Q: How does a small binder grip a site where greasy side chains lie among acidic ones? It has to cover the former without leaving the latter short of water or polar partners. The target is a Comamonas protein involved in mRNA turnover and stability, possibly just one domain of it.

Target sequence: MKVSFFWIFSQDEKYPDCCTDIISEDGVDILACLLNDDGGQGYKNSIEWIDYGISKINKVIGNELKDFSWDRDSWGVNLRDDMAVIYSLLDDEYFVTMKINDFYDVLLRWRDFLNEDGENSVVVQK

Starting minibinder, 79 residues: MSYKYEKLDPAEAAEFLKSGEFKDFVAEFKKDPSALSSNEEFRELLRLFAENGDVLFEQAESPNEKFLVRQLQRYGERQ

Co-folded model of the target and the binder:
Amino acid sequence: MKVSFFWIFSQDEKYPDCCTDIISEDGVDILACLLNDDGGQGYKNSIEWIDYGISKINKVIGNELKDFSWDRDSWGVNLRDDMAVIYSLLDDEYFVTMKINDFYDVLLRWRDFLNEDGENSVVVQK
Amino acid sequence: MSYKYEKLDPAEAAEFLKSGEFKDFVAEFKKDPSALSSNEEFRELLRLFAENGDVLFEQAESPNEKFLVRQLQRYGERQ
């Protein structure tokens, strides 16, 4: 799995973006769609949502929760046992399953990237 | 006017994706997809996505725009 984080500058604005190799049959980068889903409120407001998800991932890994689901505007995640399922709220044919620890690591790194606020690009290989 | 959108080159696709027309269409699709087939202008736009989905997908700049293009393409193909 390869995940790249980077900043885009457009019209005197900047916003974070990512690309991954977790691609649907018709070319949709499902993990990137989830990470970019900021509910229309901007990427800085996503940090609270990400922190809430991180706390729940820890409880699922620690067997304090059997499963947990949380979502944003267009995408959600279901956490169960040792798996994370990323899915679309718009079309249930769009989903990907990955190890919960891999998803956790990517989510932590995305959160750290958002907090660096436009200074670096990041490549994660697993 | 509809005949002018039958085939887009990459530059035309990129320009359309930046347009207010695309943004308005996406907003209506998200509110009520079934209403798009009752409006002649929206039906013409659905044909645009059905006929040009791949070039529009390639020119879309964000992952979620690419996803929306696929959704509009599939919806247009079913009409």

A: The binder mainly uses its fifth helix, which meets the target's nonpolar V28, W75 and L90 and its acidic D26, D91 and E93. All structures and binding effects here are computed, and would take experiments to confirm.

Q: What happens with P63R+N64L, early in that helix?

A: The design comes out far behind in the prediction. Originally P63 rests against target A32 and C33, while N64 hydrogen-bonds to target W75 and the C33 backbone. Leucine's side chain cannot make those bonds, but no reliable pose emerges, and neither swap can be blamed alone.

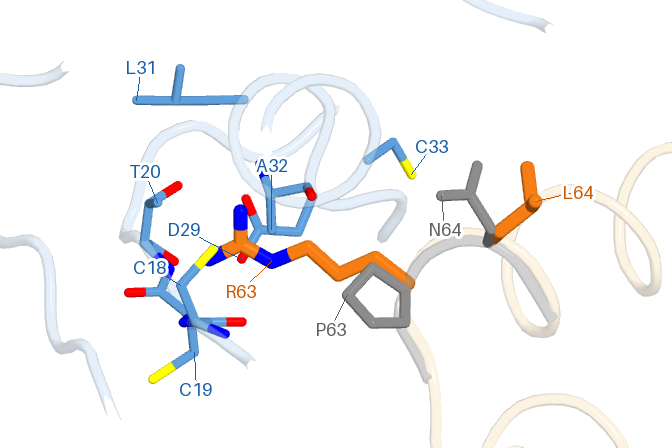
P63R+N64L overlaid on the earlier pose near target D29, A32 and C33, with old side chains gray, new ones orange and target residues blue. These views use one predicted model apiece and draw its polar contacts as dashes; a bond that most other predictions lack is treated as absent in the text.

Q: And F67W+R74L, further along?

A: That is predicted to be damaging. W67 keeps phenylalanine's contacts with target V28, W75, L90 and Y94, but not S88. L74 gives up arginine's salt bridges to target D91 and E93 and its hydrogen bond to Y94. Binder F29 gains target L90, while binder Q71 leaves D91. Lost charge pairing is a plausible cost.

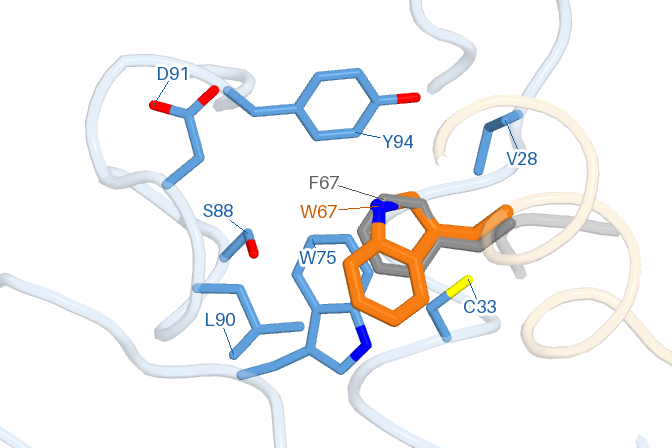
F67W among target V28, W75, L90 and Y94.

Q: What about E61Q+N64Q?

A: It falls far behind in the prediction. Loop position 61 only grazes the target either way, and Q64 retains the bonds to target C33 and W75. The contacts don't explain the drop, though the longer amide might fit less comfortably.

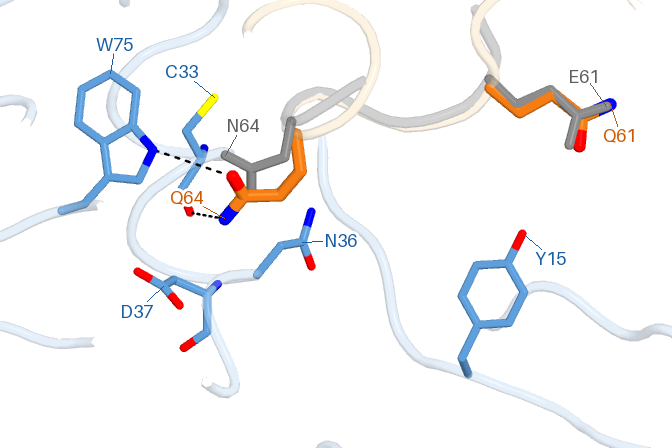
E61Q+N64Q near target Y15, C33 and W75.

Q: How does P63N do alone?

A: It comes out behind in the prediction. Asparagine touches target A32 but loses C33, and binder R74 trades its bond to target Y94 for contact with E93. Proline's rigid, nonpolar ring may suit this end of the helix better.

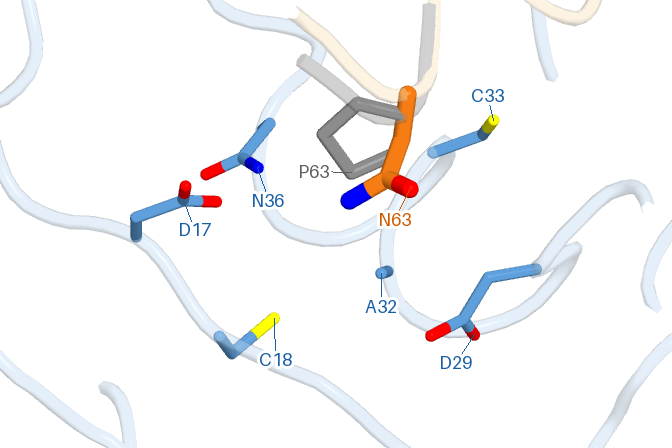
P63N beside target A32 and C33.

Q: What of R70N+R74F, both in helix 5?

A: The pair is predicted to be very damaging. R70 ordinarily lies against target D26 and V28, bonding to the D26 backbone, while R74 pairs with target D91 and E93. Removing both positive charges beside these acids may be why no dependable pose appears.

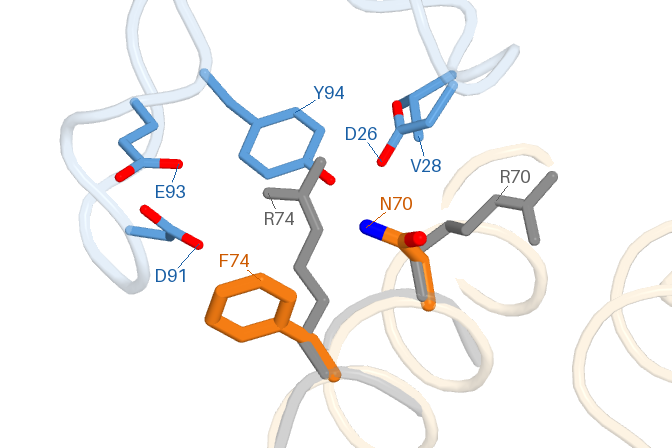
R70N+R74F overlaid on the earlier pose near target D26, D91 and E93.

Q: And R74K by itself?

A: This comes out ahead in the prediction and becomes the incumbent, the design that further swaps build on. Lysine keeps the salt bridges to target D91 and E93 without the hydrogen bond to Y94. That suggests charge matters more than that bond, although it doesn't explain the gain.

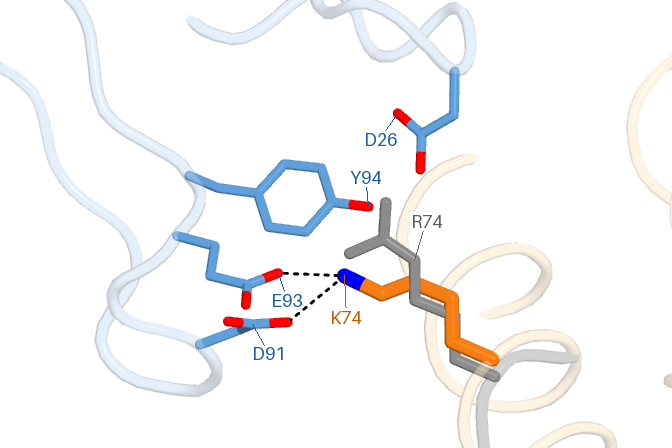
R74K with target D91, E93 and Y94.

Q: What does L68H+Q71Y do in the same helix?

A: The design lands far behind the incumbent in the prediction. Position 68 still only brushes target L90. Tyrosine touches target D91 but loses glutamine's hydrogen bond to it, and the binder shifts, perhaps to accommodate the new rings.

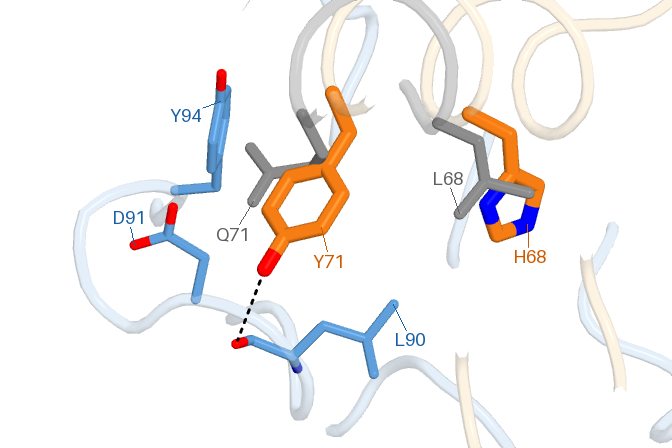
L68H+Q71Y near target L90, D91 and Y94.

Q: How about M1G+F25L, at the N-terminus and in helix 2?

A: That is predicted to be advantageous, and both swaps join R74K in the incumbent. Neither position holds a lasting contact with the target before or after, so any benefit is presumably indirect.

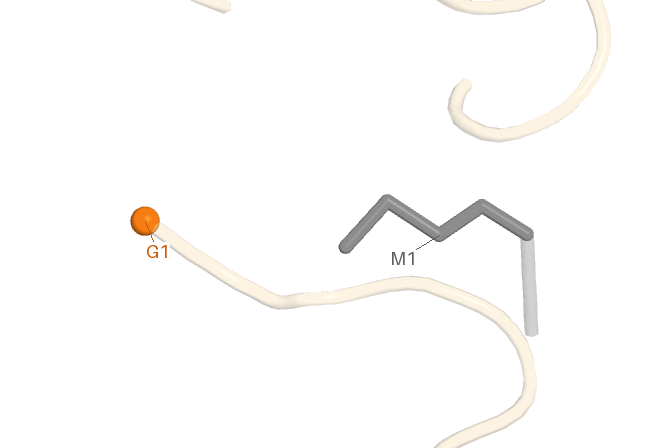
M1G, with the old binder overlaid on the new pose and no target residue nearby.

Q: And F57S+E61M, in helix 4 and the following loop?

A: In the prediction it trails far behind. Serine loses the ring's contact with target G27, while position 61 stays marginal. Binder R70 loses its packing and K74 its bridge to target E93, despite gains that include binder K30 pairing with target D73. Glycine leaves backbone exposed, which a broad ring may cover well.

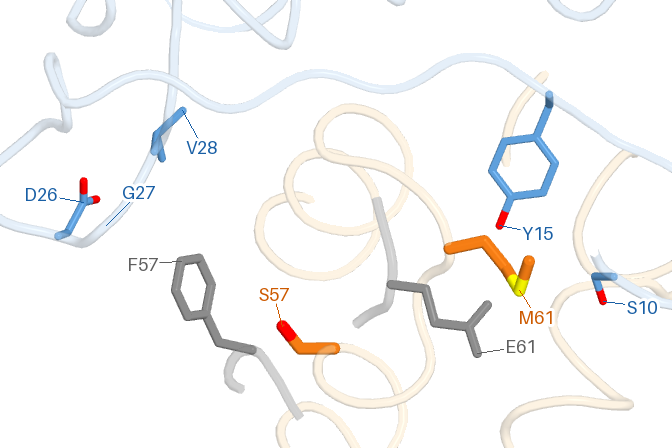
F57S+E61M near target Y15, D26, G27 and V28.

Q: What follows from R70M+K74Q?

A: Severe damage is predicted, and the binder has no trustworthy placement. Both replacements are long but neutral. Methionine cannot reproduce R70's bond to the target D26 backbone, nor glutamine K74's salt bridges, so length alone seems insufficient.

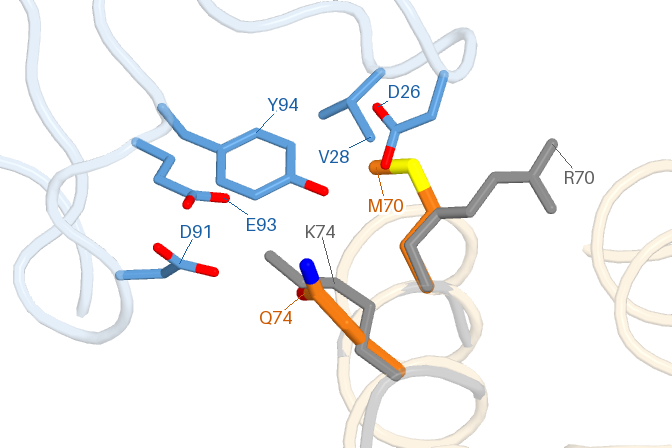
R70M+K74Q overlaid on the earlier pose near target D26, D91 and E93.

Q: What about N64G+R70H?

A: It too comes out far behind in the prediction, with its pose uncertain. Glycine removes the amide that bonds to target C33 and W75, and histidine lacks arginine's reach toward target D26. Either could be responsible.

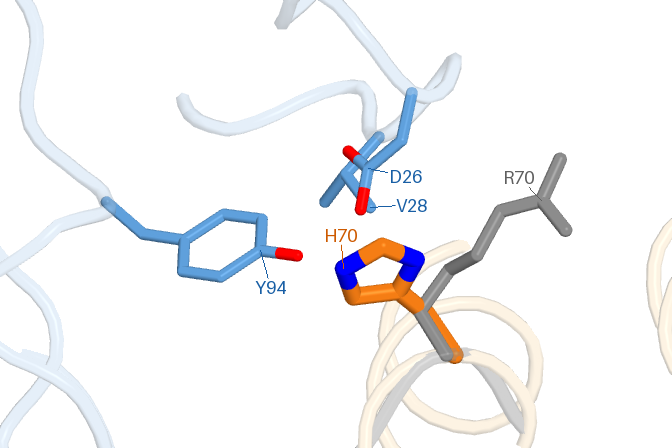
R70H overlaid on the earlier pose near target D26, V28 and Y94.

Q: And Q71L+R78K, toward the end of helix 5?

A: The prediction puts this ahead, and the incumbent takes both swaps. Leucine gives up the hydrogen bond to target D91 but nestles against L90, D91 and Y94. Binder K30 also gains a salt bridge to target D73 and contact with L90. Position 78 stays off the interface, so nonpolar packing at 71 is the likelier cause, though it isn't isolated.

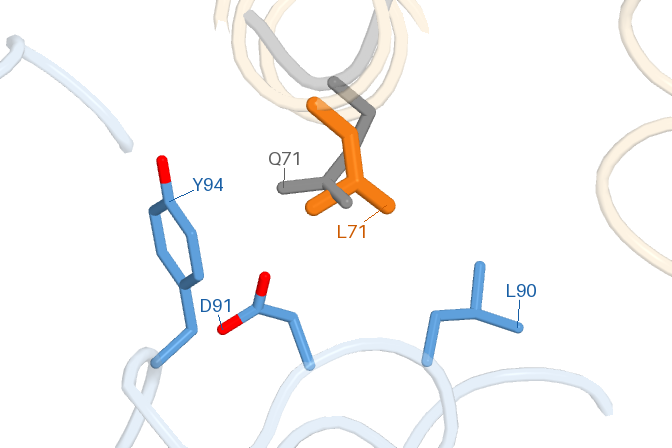
Q71L beside target L90, D91 and Y94.

Q: How does F57L+R70D fare?

A: It is predicted to be highly damaging. Leucine loses target G27, aspartate scarcely reaches target D26 and V28, and binder F67 slips off target L90. The backbone bond from position 70 is gone, and an acid there may also repel D26.

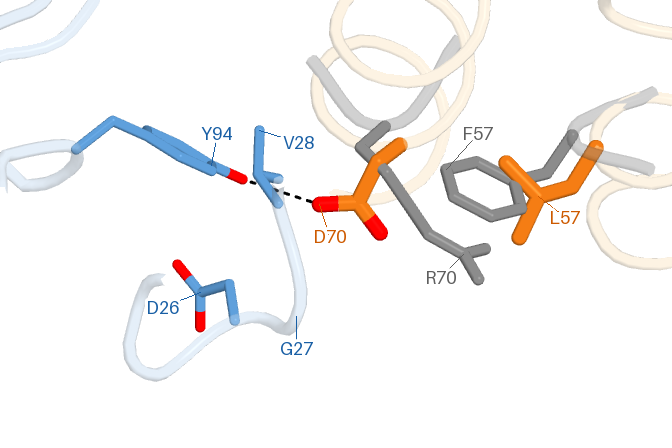
F57L+R70D near target D26, G27 and V28.

Q: What about S62N+E77K, just before helix 5 and near its end?

A: The swaps are predicted to be tolerated, with no real change, so the incumbent stays. Neither position engages the target in either design, although binder P63 picks up target N36.

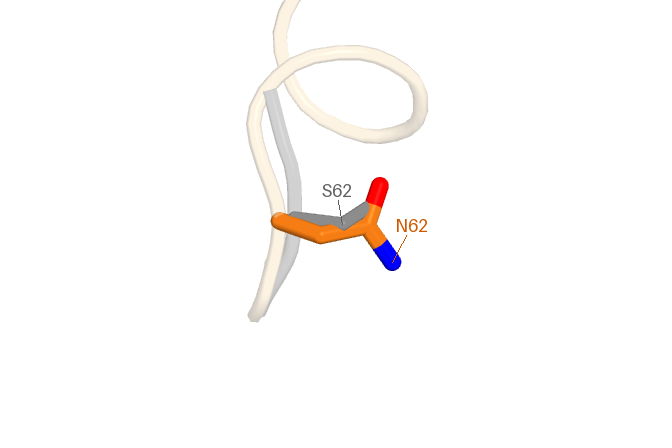
S62N, with no target residue nearby.

Q: And N64I+F67M?

A: This design finishes far behind in the prediction. Isoleucine touches target N36 in place of bonding to C33 and W75. Methionine keeps target V28, W75 and Y94 but loses L90. Binder K30 and P63 lose contacts too, and new ones from binder P33 and R70 apparently don't compensate.

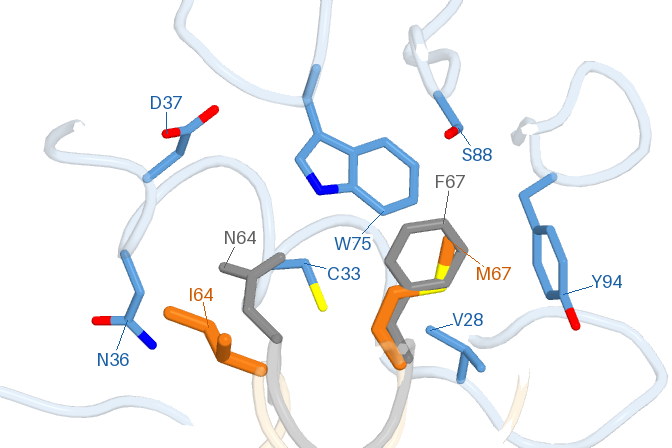
N64I+F67M among target V28, C33, N36, W75 and Y94.

Q: What does Y5V+G76A change, in an early loop and helix 5?

A: It comes out level in the prediction and isn't kept. Old and new side chains alike make no steady contact with the target.

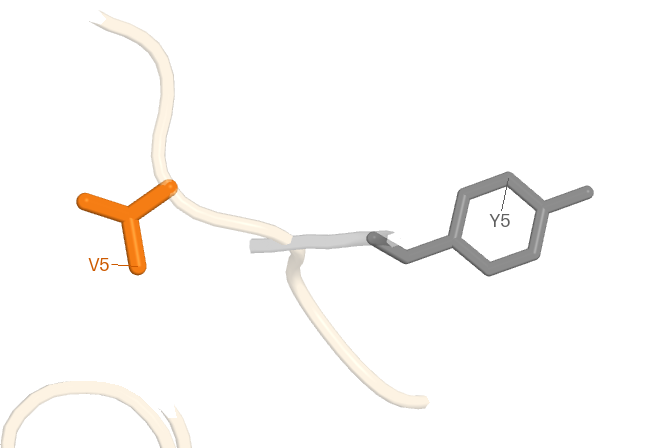
Y5V, with the old binder overlaid on the new pose and no target residue nearby.

Q: And the charge reversal E41K, in helix 4?

A: That is predicted to be tolerated without gain, leaving the incumbent in place. Neither residue engages the target, so the added positive charge presumably lacks a partner there.

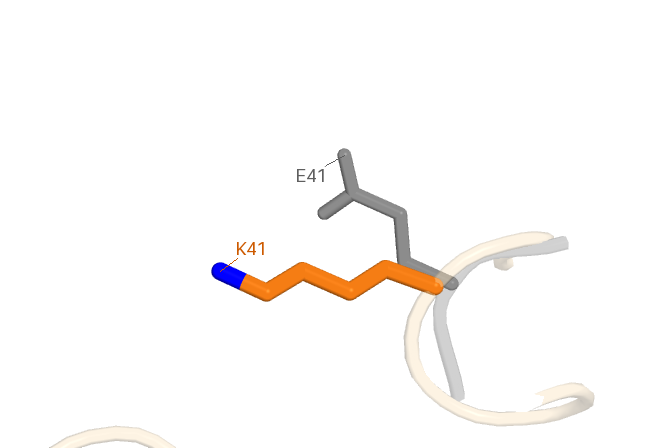
E41K, with no target residue close enough to draw.

Q: What happens with P63Y+N64E?

A: The design comes out behind in the prediction. Tyrosine bonds to the target C18 backbone and lies against D29 and A32, leaving C33. Glutamate loses the bonds to target C33 and W75 and merely skims S74, and binder K30 loses its salt bridge. Unlike asparagine, a charged glutamate cannot donate a hydrogen bond, which may contribute.

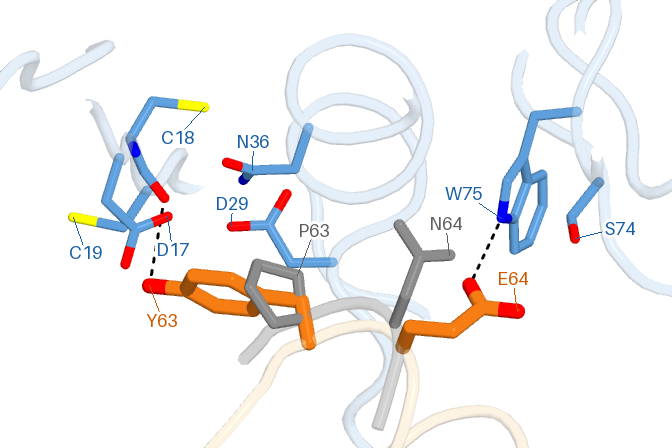
P63Y+N64E near target C18, D29, S74 and W75.

Q: And A50K+E77K, in helices 4 and 5?

A: The prediction is about even, and the incumbent stands. Like the residues they replace, neither lysine settles against the target.

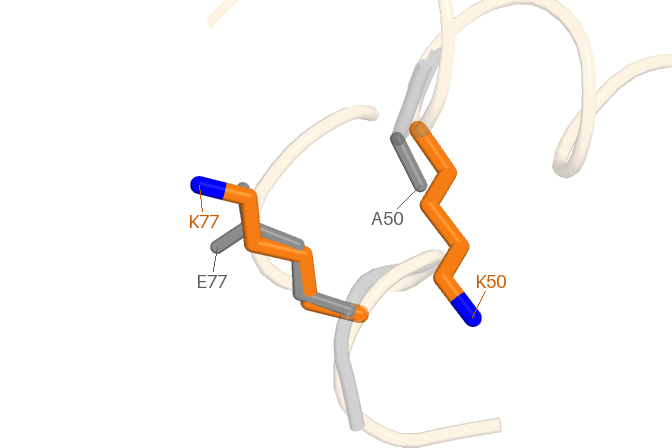
A50K+E77K, with no target residue nearby.

Q: Which design is best overall?

A: The one carrying M1G+F25L+Q71L+R74K+R78K. It comes out far ahead of the start in the prediction, with a confidently modelled interface.

Final sequence: GSYKYEKLDPAEAAEFLKSGEFKDLVAEFKKDPSALSSNEEFRELLRLFAENGDVLFEQAESPNEKFLVRLLQKYGEKQ

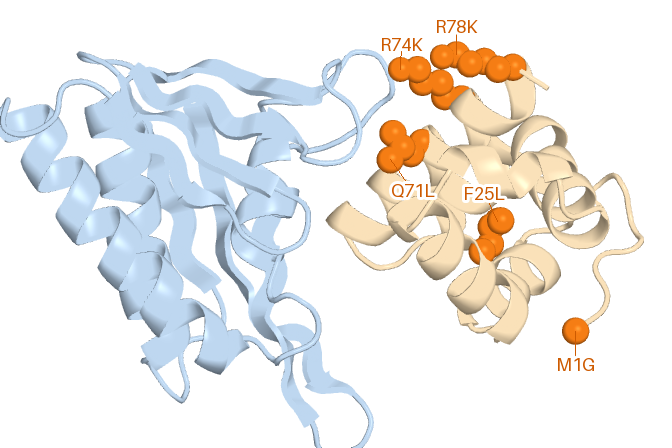
The final complex, with the target pale blue, the binder pale orange and side chains that differ from the start as orange spheres.

Q: So what does this target want from a binder?

A: The predictions favor a helix with a nonpolar middle and polar anchors on either side. Binder F67 covers target V28, W75, L90 and Y94, with L71 alongside. At one end, compact P63 meets target A32 and C33, and N64's short amide bonds to C33 and W75. Toward the other, R70 reaches the target D26 backbone, and positive K74 pairs with target D91 and E93. From neighboring helices, F57's ring covers target G27 and K30 pairs with target D73.

They disfavor designs that replace P63, N64 or F67, shrink F57, or remove the positive charge at 70 or 74, though most of that evidence comes from paired swaps. Extra positive charge away from the interface brings no predicted benefit.